Biochemist: The target is peptide deformylase from a marine sediment metagenome.

Target sequence: MAAIVTDIRFLRKRTEEVQEGEDISEIVANLFQELKEFNAEGLSANQLGYNKRIFVMTMKPYPPICVVNPIITKVRGNQLGEERCLSLPGVTVKVKRPQQIIIKGLNQYFKPVKYKLSGFQARKACHEIDHLNGKLIIDYKEI

Starting minibinder: QSYDEFILELYGEMSLERFKLYLELVEKNSKQGFSDEFYDPEDEEDDKDYIYVDFDKIAKELAAQ

The predicted pose of the binder on its target:
């Protein structure tokens, strides 16, 4: 079981984009493995100490997905819900997220993908993309 | 080793048969684009090479199998 990064100074850095042809196989395998080991709903590469724009998330009961260089291209609606983060033990924040999103990026095979996500799936993806931009759920906290 | 085989071994809640069906439905739906009012082709660049996945649609179709 790998150690989850809790150093906020590291987590605040915007991650670097993955370049075409870059070997990401170790990062992706580790992300899927630790997503399972921590029984997490999502995990970003910088939470494992990798400075790359990659995240994975569960899609239960379906297989998890991996998105490389993700960009949110469209949002619709709003939802309020609690979020927690492996990198911020003991912290729970109510966060407003879109109800639906479309994201684009590459899958783990470098194939271009567009994913339409709703509800909790939209929430998870927004959470992980925030990590890649150095944004944490405590940024949504008023008090 | 392919990521699909690694994922199936790690997340083995789904039978091989259902996993293959899931991949077939993703491929089938990837060729159709998004089809509801939320998606507007005029708001997007040329997306011909993208694999489109609407997970709500996939979930409904897989449940019907």

All structures and binding outcomes here are computational predictions, and none has been measured.

With the starting binder as our template, what does L10→A + F19→W + D36→L do?

Structural biologist: It is predicted to be very harmful. In the template, L10 rests against target F32, Q33 and K36, F19 touches target P63, and D36 forms a salt bridge with target K116. The mutant cannot be placed reliably, and the damage cannot be traced to one mutation.

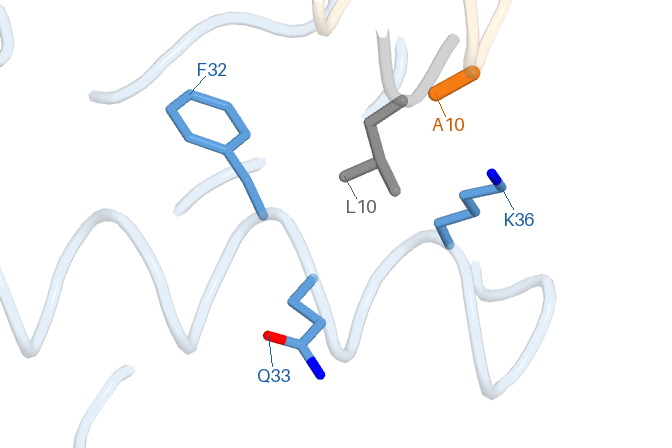
Binder L10→A beside target F32, Q33 and K36, with the old side chain gray, the new one orange and target residues blue. Here and below, any dashes link polar atoms that lie close in one sampled model; only those that persist from model to model count as bonds in the text.

Biochemist: What about Y3→G + M14→K + Y50→Q?

Structural biologist: That is predicted to be harmful. The original residues meet separate target patches: Y3 around Y109, M14 at Y62 and P63, and Y50 along P112 to K114. Losing nonpolar surface may matter, though the mutant's placement is uncertain.

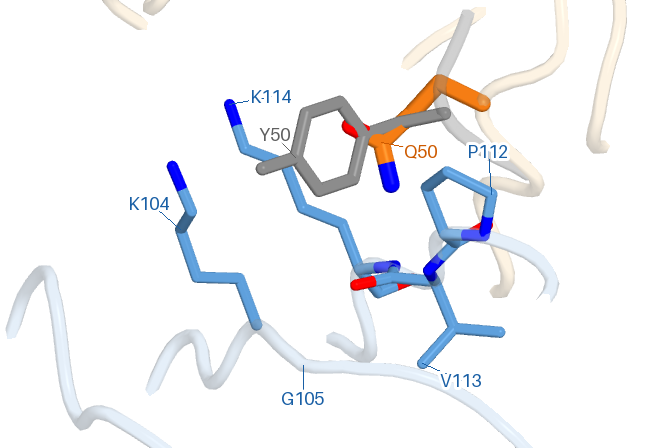
Binder Y50→Q near target K104, P112, V113 and K114.

Biochemist: And Y11→W + M14→E + V53→E?

Structural biologist: It is predicted to be strongly harmful, with no dependable structure. Binder Y11 normally hydrogen-bonds to the backbone of target K36, while V53 pairs with a target strand and touches its Y115. Charges at the nonpolar positions 14 and 53 could be costly.

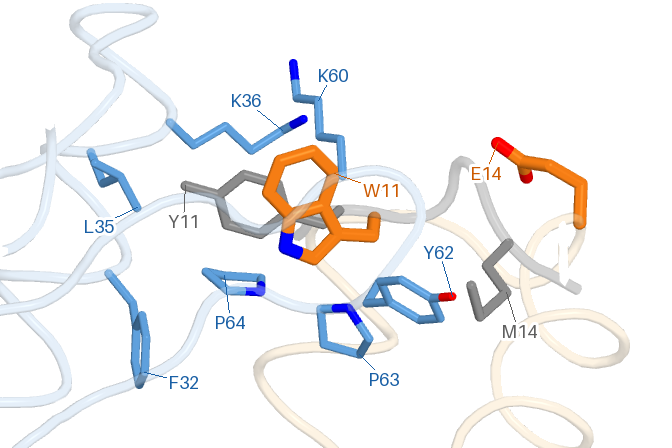
Binder Y11→W + M14→E near target F32, K36, Y62 and P63.

Biochemist: How does I7→V + M14→S + E37→Y fare?

Structural biologist: It too is predicted to be very harmful. It shortens I7, which lies against target F32, P63 and P64, makes position 14 small and polar, and removes the charge pairing with target R76. The new contacts are unclear.

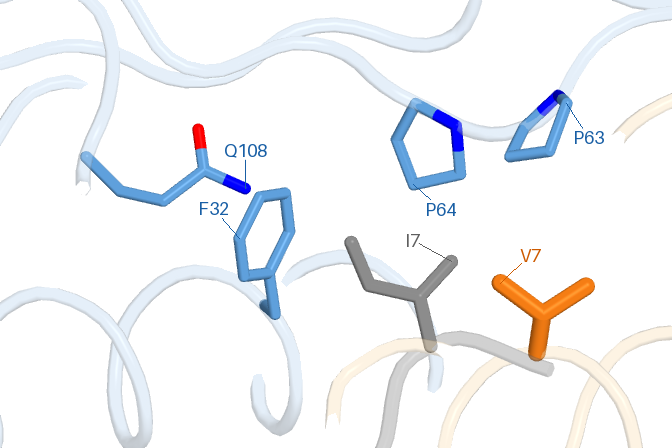
Binder I7→V near target F32, P63 and P64.

Biochemist: What happens with F6→L + Y11→K + Y22→H?

Structural biologist: Expect it to be harmful. In the template these aromatic residues cover target A29 and F32, K36 and P64, and Y62 and P63, respectively. Smaller or more polar replacements may cover them poorly, but no reliable model shows this.

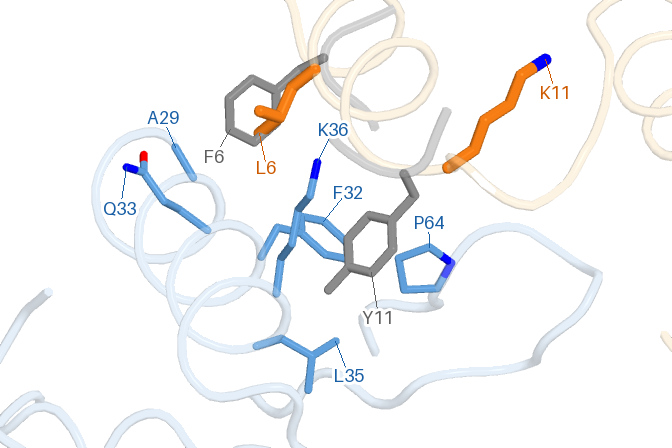
Binder F6→L + Y11→K near target A29, F32, K36 and P64.

Biochemist: And E37→S + E44→T + D56→G?

Structural biologist: This is predicted to be harmful. It removes the groups that form salt bridges with target R76 and K114 and a hydrogen bond with target S118. Those losses are plausible causes, although the resulting arrangement is uncertain.

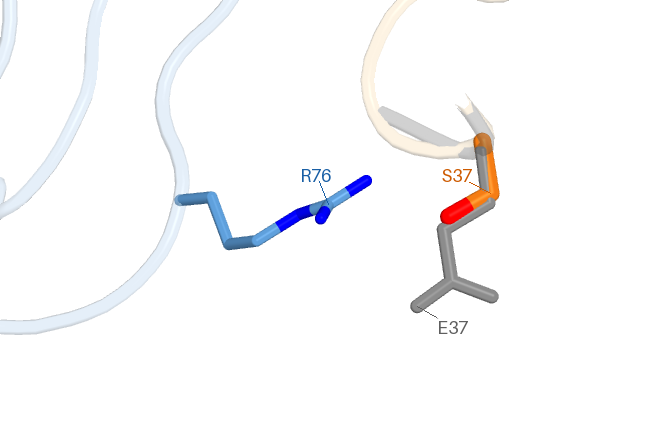
Binder E37→S beside target R76.

Biochemist: What does L10→F + F19→M + L62→A do?

Structural biologist: It is predicted to be harmless but no better, so the template stays. Binder F10 keeps target K36 and reaches P64, M19 still meets target P63, and A62 only grazes target Y62. Leucine at binder position 62 seems dispensable in this combination.

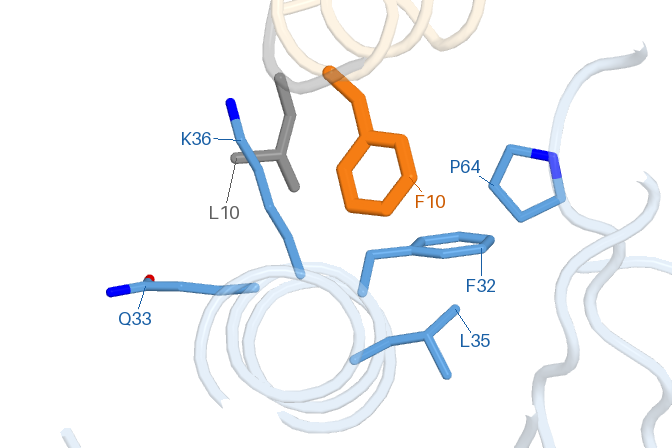
Binder L10→F near target F32, K36 and P64.

Biochemist: How about Y3→V + D56→N?

Structural biologist: This also comes out harmless in the prediction, and is not carried forward. Binder V3 retains contact with target Q108 and Y109 but loses V28 and the backbone hydrogen bond to Y109. Binder N56 hardly reaches target S118, so neither hydrogen bond appears essential.

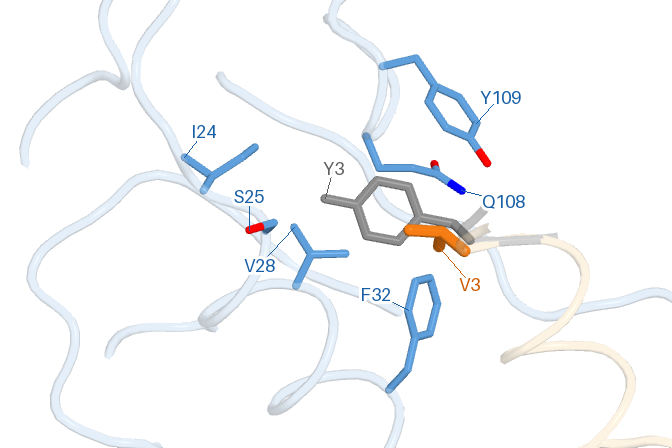
Binder Y3→V near target V28, Q108 and Y109.

Biochemist: And D36→Q + E37→R + F55→L?

Structural biologist: That is computed to be harmful, and its placement is unresolved. The binder loses the acids facing target K116 and R76, and arginine might repel the latter. Leucine may also underfill the space F55 occupies among target M59, I65, Y115 and L117.

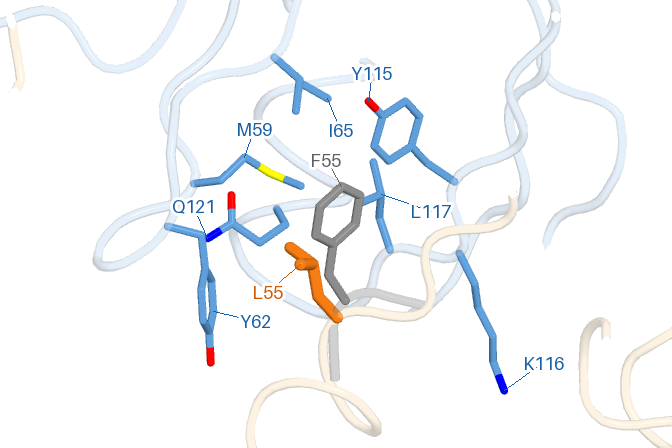
Binder F55→L near target M59, I65, Y115 and L117.

Biochemist: What comes of F6→W + D46→I + I51→L?

Structural biologist: It is predicted to be helpful and becomes the template. Binder W6 still meets target A29 and F32, L51 keeps the backbone pairing with target P112 and K114, and position 46 has no lasting contact before or after. A broader ring or better-fitting leucine may help, but the contacts don't explain the gain.

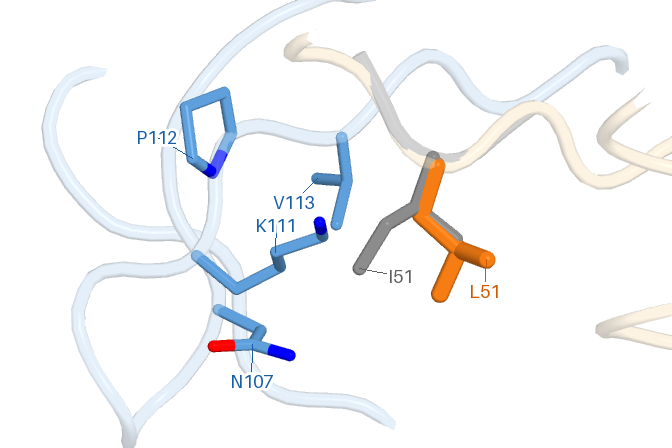
Binder I51→L near target K111, P112 and V113.

Biochemist: On that template, what about D4→S + Y11→H + M14→S?

Structural biologist: The predicted effect is harmful. All three positions lose steady contact: 4 with target Y109, 11 with target L35, K36 and P64, and 14 with target Y62. Binder W6 gains target P63 and P64, apparently without compensating.

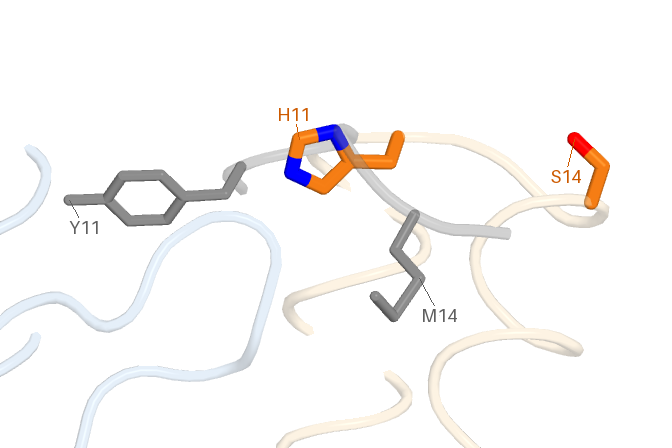
Binder Y11→H + M14→S, with the old binder laid onto the new pose and no target residue close enough to draw.

Biochemist: And Y3→F + E37→P + L51→I?

Structural biologist: That is predicted to be very harmful. Binder F3 loses the hydrogen bonds to target S25 and Y109, and P37 loses the backbone bond to target R76. Binder I51 preserves strand pairing but no longer touches target K111. Proline might also distort the loop.

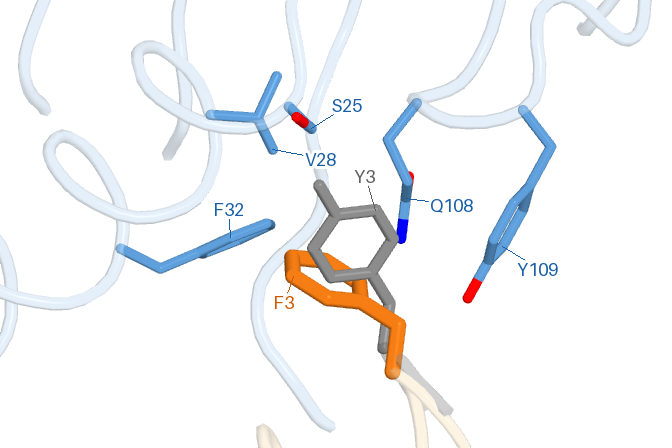
Binder Y3→F near target S25, V28, F32 and Y109.

Biochemist: What happens with D4→Y + D49→W + D56→H?

Structural biologist: This mutant is also predicted to be very harmful. In the template, D4 has a backbone hydrogen bond to target Y109, D49 only brushes target K111 and P112, and D56 hydrogen-bonds to target S118. Swapping three small acids for rings might crowd the interface or weaken attraction to nearby target lysines, but the new arrangement is too uncertain to tell.

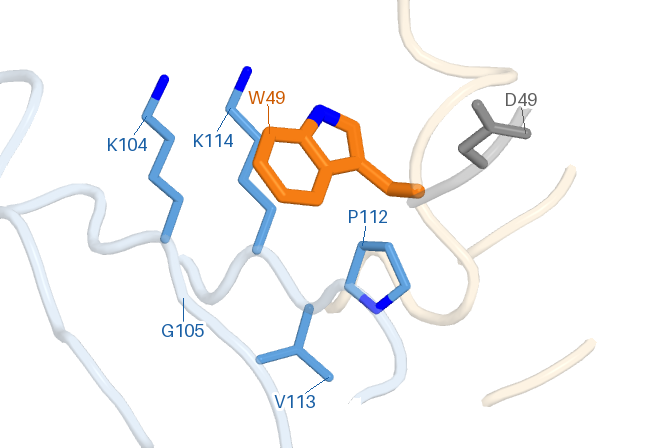
Binder D49→W near target K104, P112, V113 and K114.

Biochemist: What about Y3→F + W6→F + L51→I?

Structural biologist: It is expected to be harmful. Without a hydroxyl, F3 loses the hydrogen bond to target S25, while F6 keeps target A29 but loses F32. Position 51 keeps its partners. Two mutations reverse part of an earlier gain, suggesting that W6, L51 or both matter, though F3 could also be responsible.

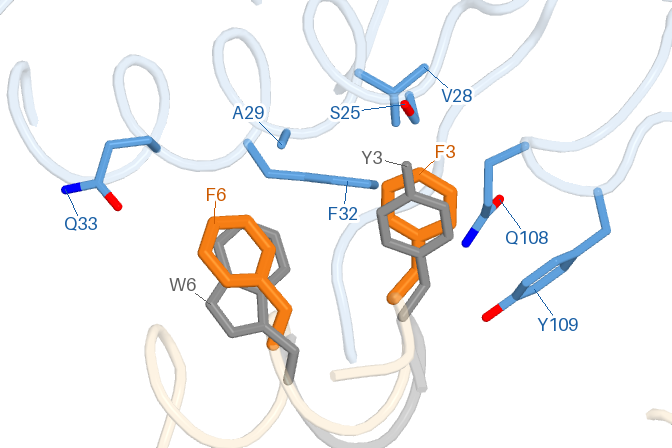
Binder Y3→F + W6→F near target S25, A29, F32 and Y109.

Biochemist: How does Y3→L + Y50→V fare?

Structural biologist: It is predicted to be helpful, and both mutations join the template. Binder L3 keeps target Q108 and Y109 while giving up its hydrogen bonds, and V50 keeps target P112 to K114 but loses K104. Neither ring seems necessary, though these mostly reduced contacts don't explain the improvement.

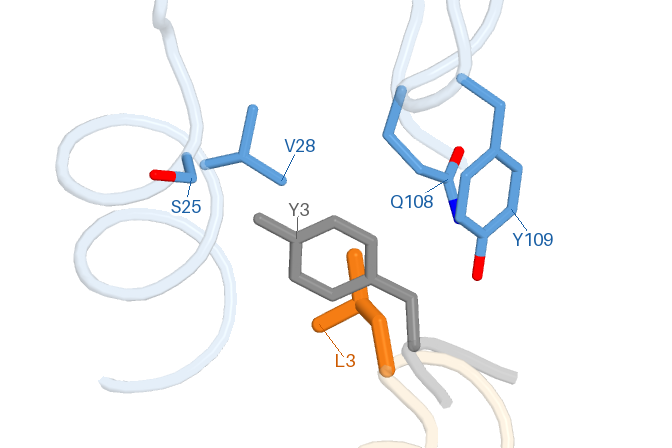
Binder Y3→L near target V28, Q108 and Y109.

Biochemist: And L10→V + Y22→F + E37→M?

Structural biologist: It comes out harmful in the prediction. Binder V10 keeps target K36 but loses Q33, F22 still meets target Y62, and M37 loses the backbone bond to target R76. Binder L3 and D4 also lose contacts with target Y109, suggesting that the first helix shifts.

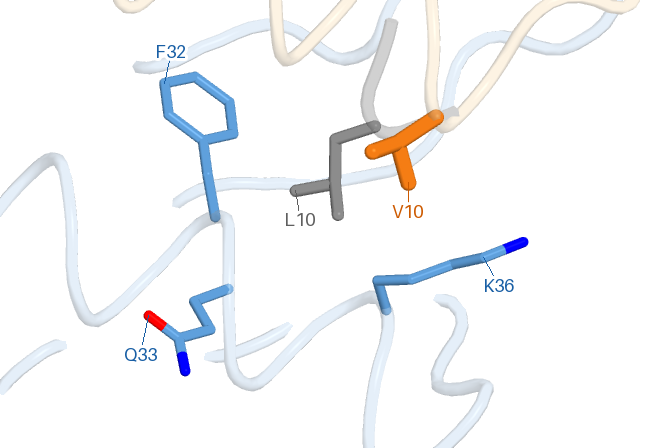
Binder L10→V near target F32, Q33 and K36.

Biochemist: What does Y11→F + R18→Q + Q32→E do?

Structural biologist: It is predicted to be helpful and is carried forward. Binder F11 gives up hydrogen bonds to the target backbone but nestles against target F32 and L35 as well as K36 and P64. Binder positions 18 and 32 have no steady contact before or after, so nonpolar packing is a plausible cause, although the altered charge could contribute.

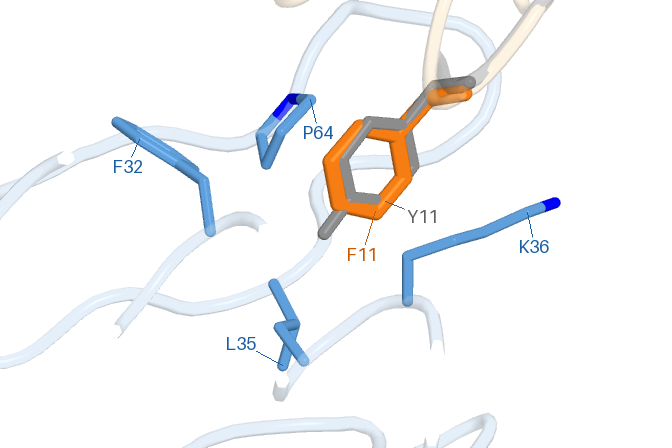
Binder Y11→F near target F32, L35, K36 and P64.

Biochemist: Which design is best overall?

Structural biologist: That last mutant, predicted to be far better than the start. It carries Y3→L + F6→W + Y11→F + R18→Q + Q32→E + D46→I + Y50→V + I51→L.

Final sequence: QSLDEWILELFGEMSLEQFKLYLELVEKNSKEGFSDEFYDPEDEEIDKDVLYVDFDKIAKELAAQ

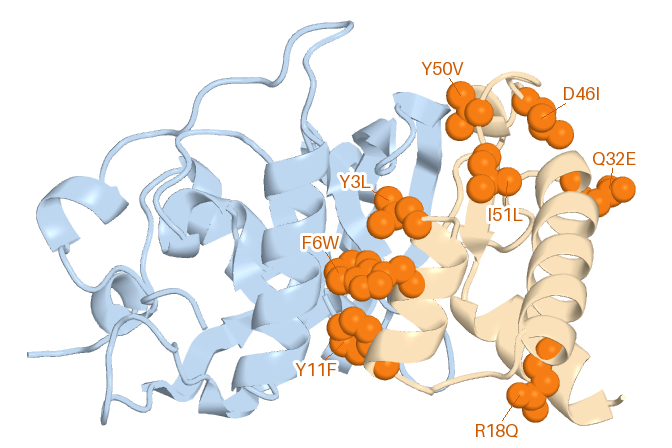
The final complex, with the target pale blue, the binder pale orange and side chains that differ from the start as orange spheres.

Biochemist: What does this target want from a binder?

Structural biologist: Mutations always come in groups here, so individual preferences are inferences. The predictions favor a bulky nonpolar helix face, with binder W6, I7, L10 and F11 covering the area around target F32, K36 and P64. Leucine suffices at position 3. Binder M14, F19 and Y22 supply hydrophobic surface for target Y62 and P63.

They also favor backbone pairing of binder L51 and V53 with target P112 to K116, flanked by the binder's nonpolar V50, F34, F38 and F55. Its acidic D36, D43 and D54 complement target K116 and K74.

The predictions argue against polar or charged residues at binder positions 14 and 53, shrinking L10, and replacing D4. Every mutant replacing E37 also fares worse, although it has no steady contact in the final model.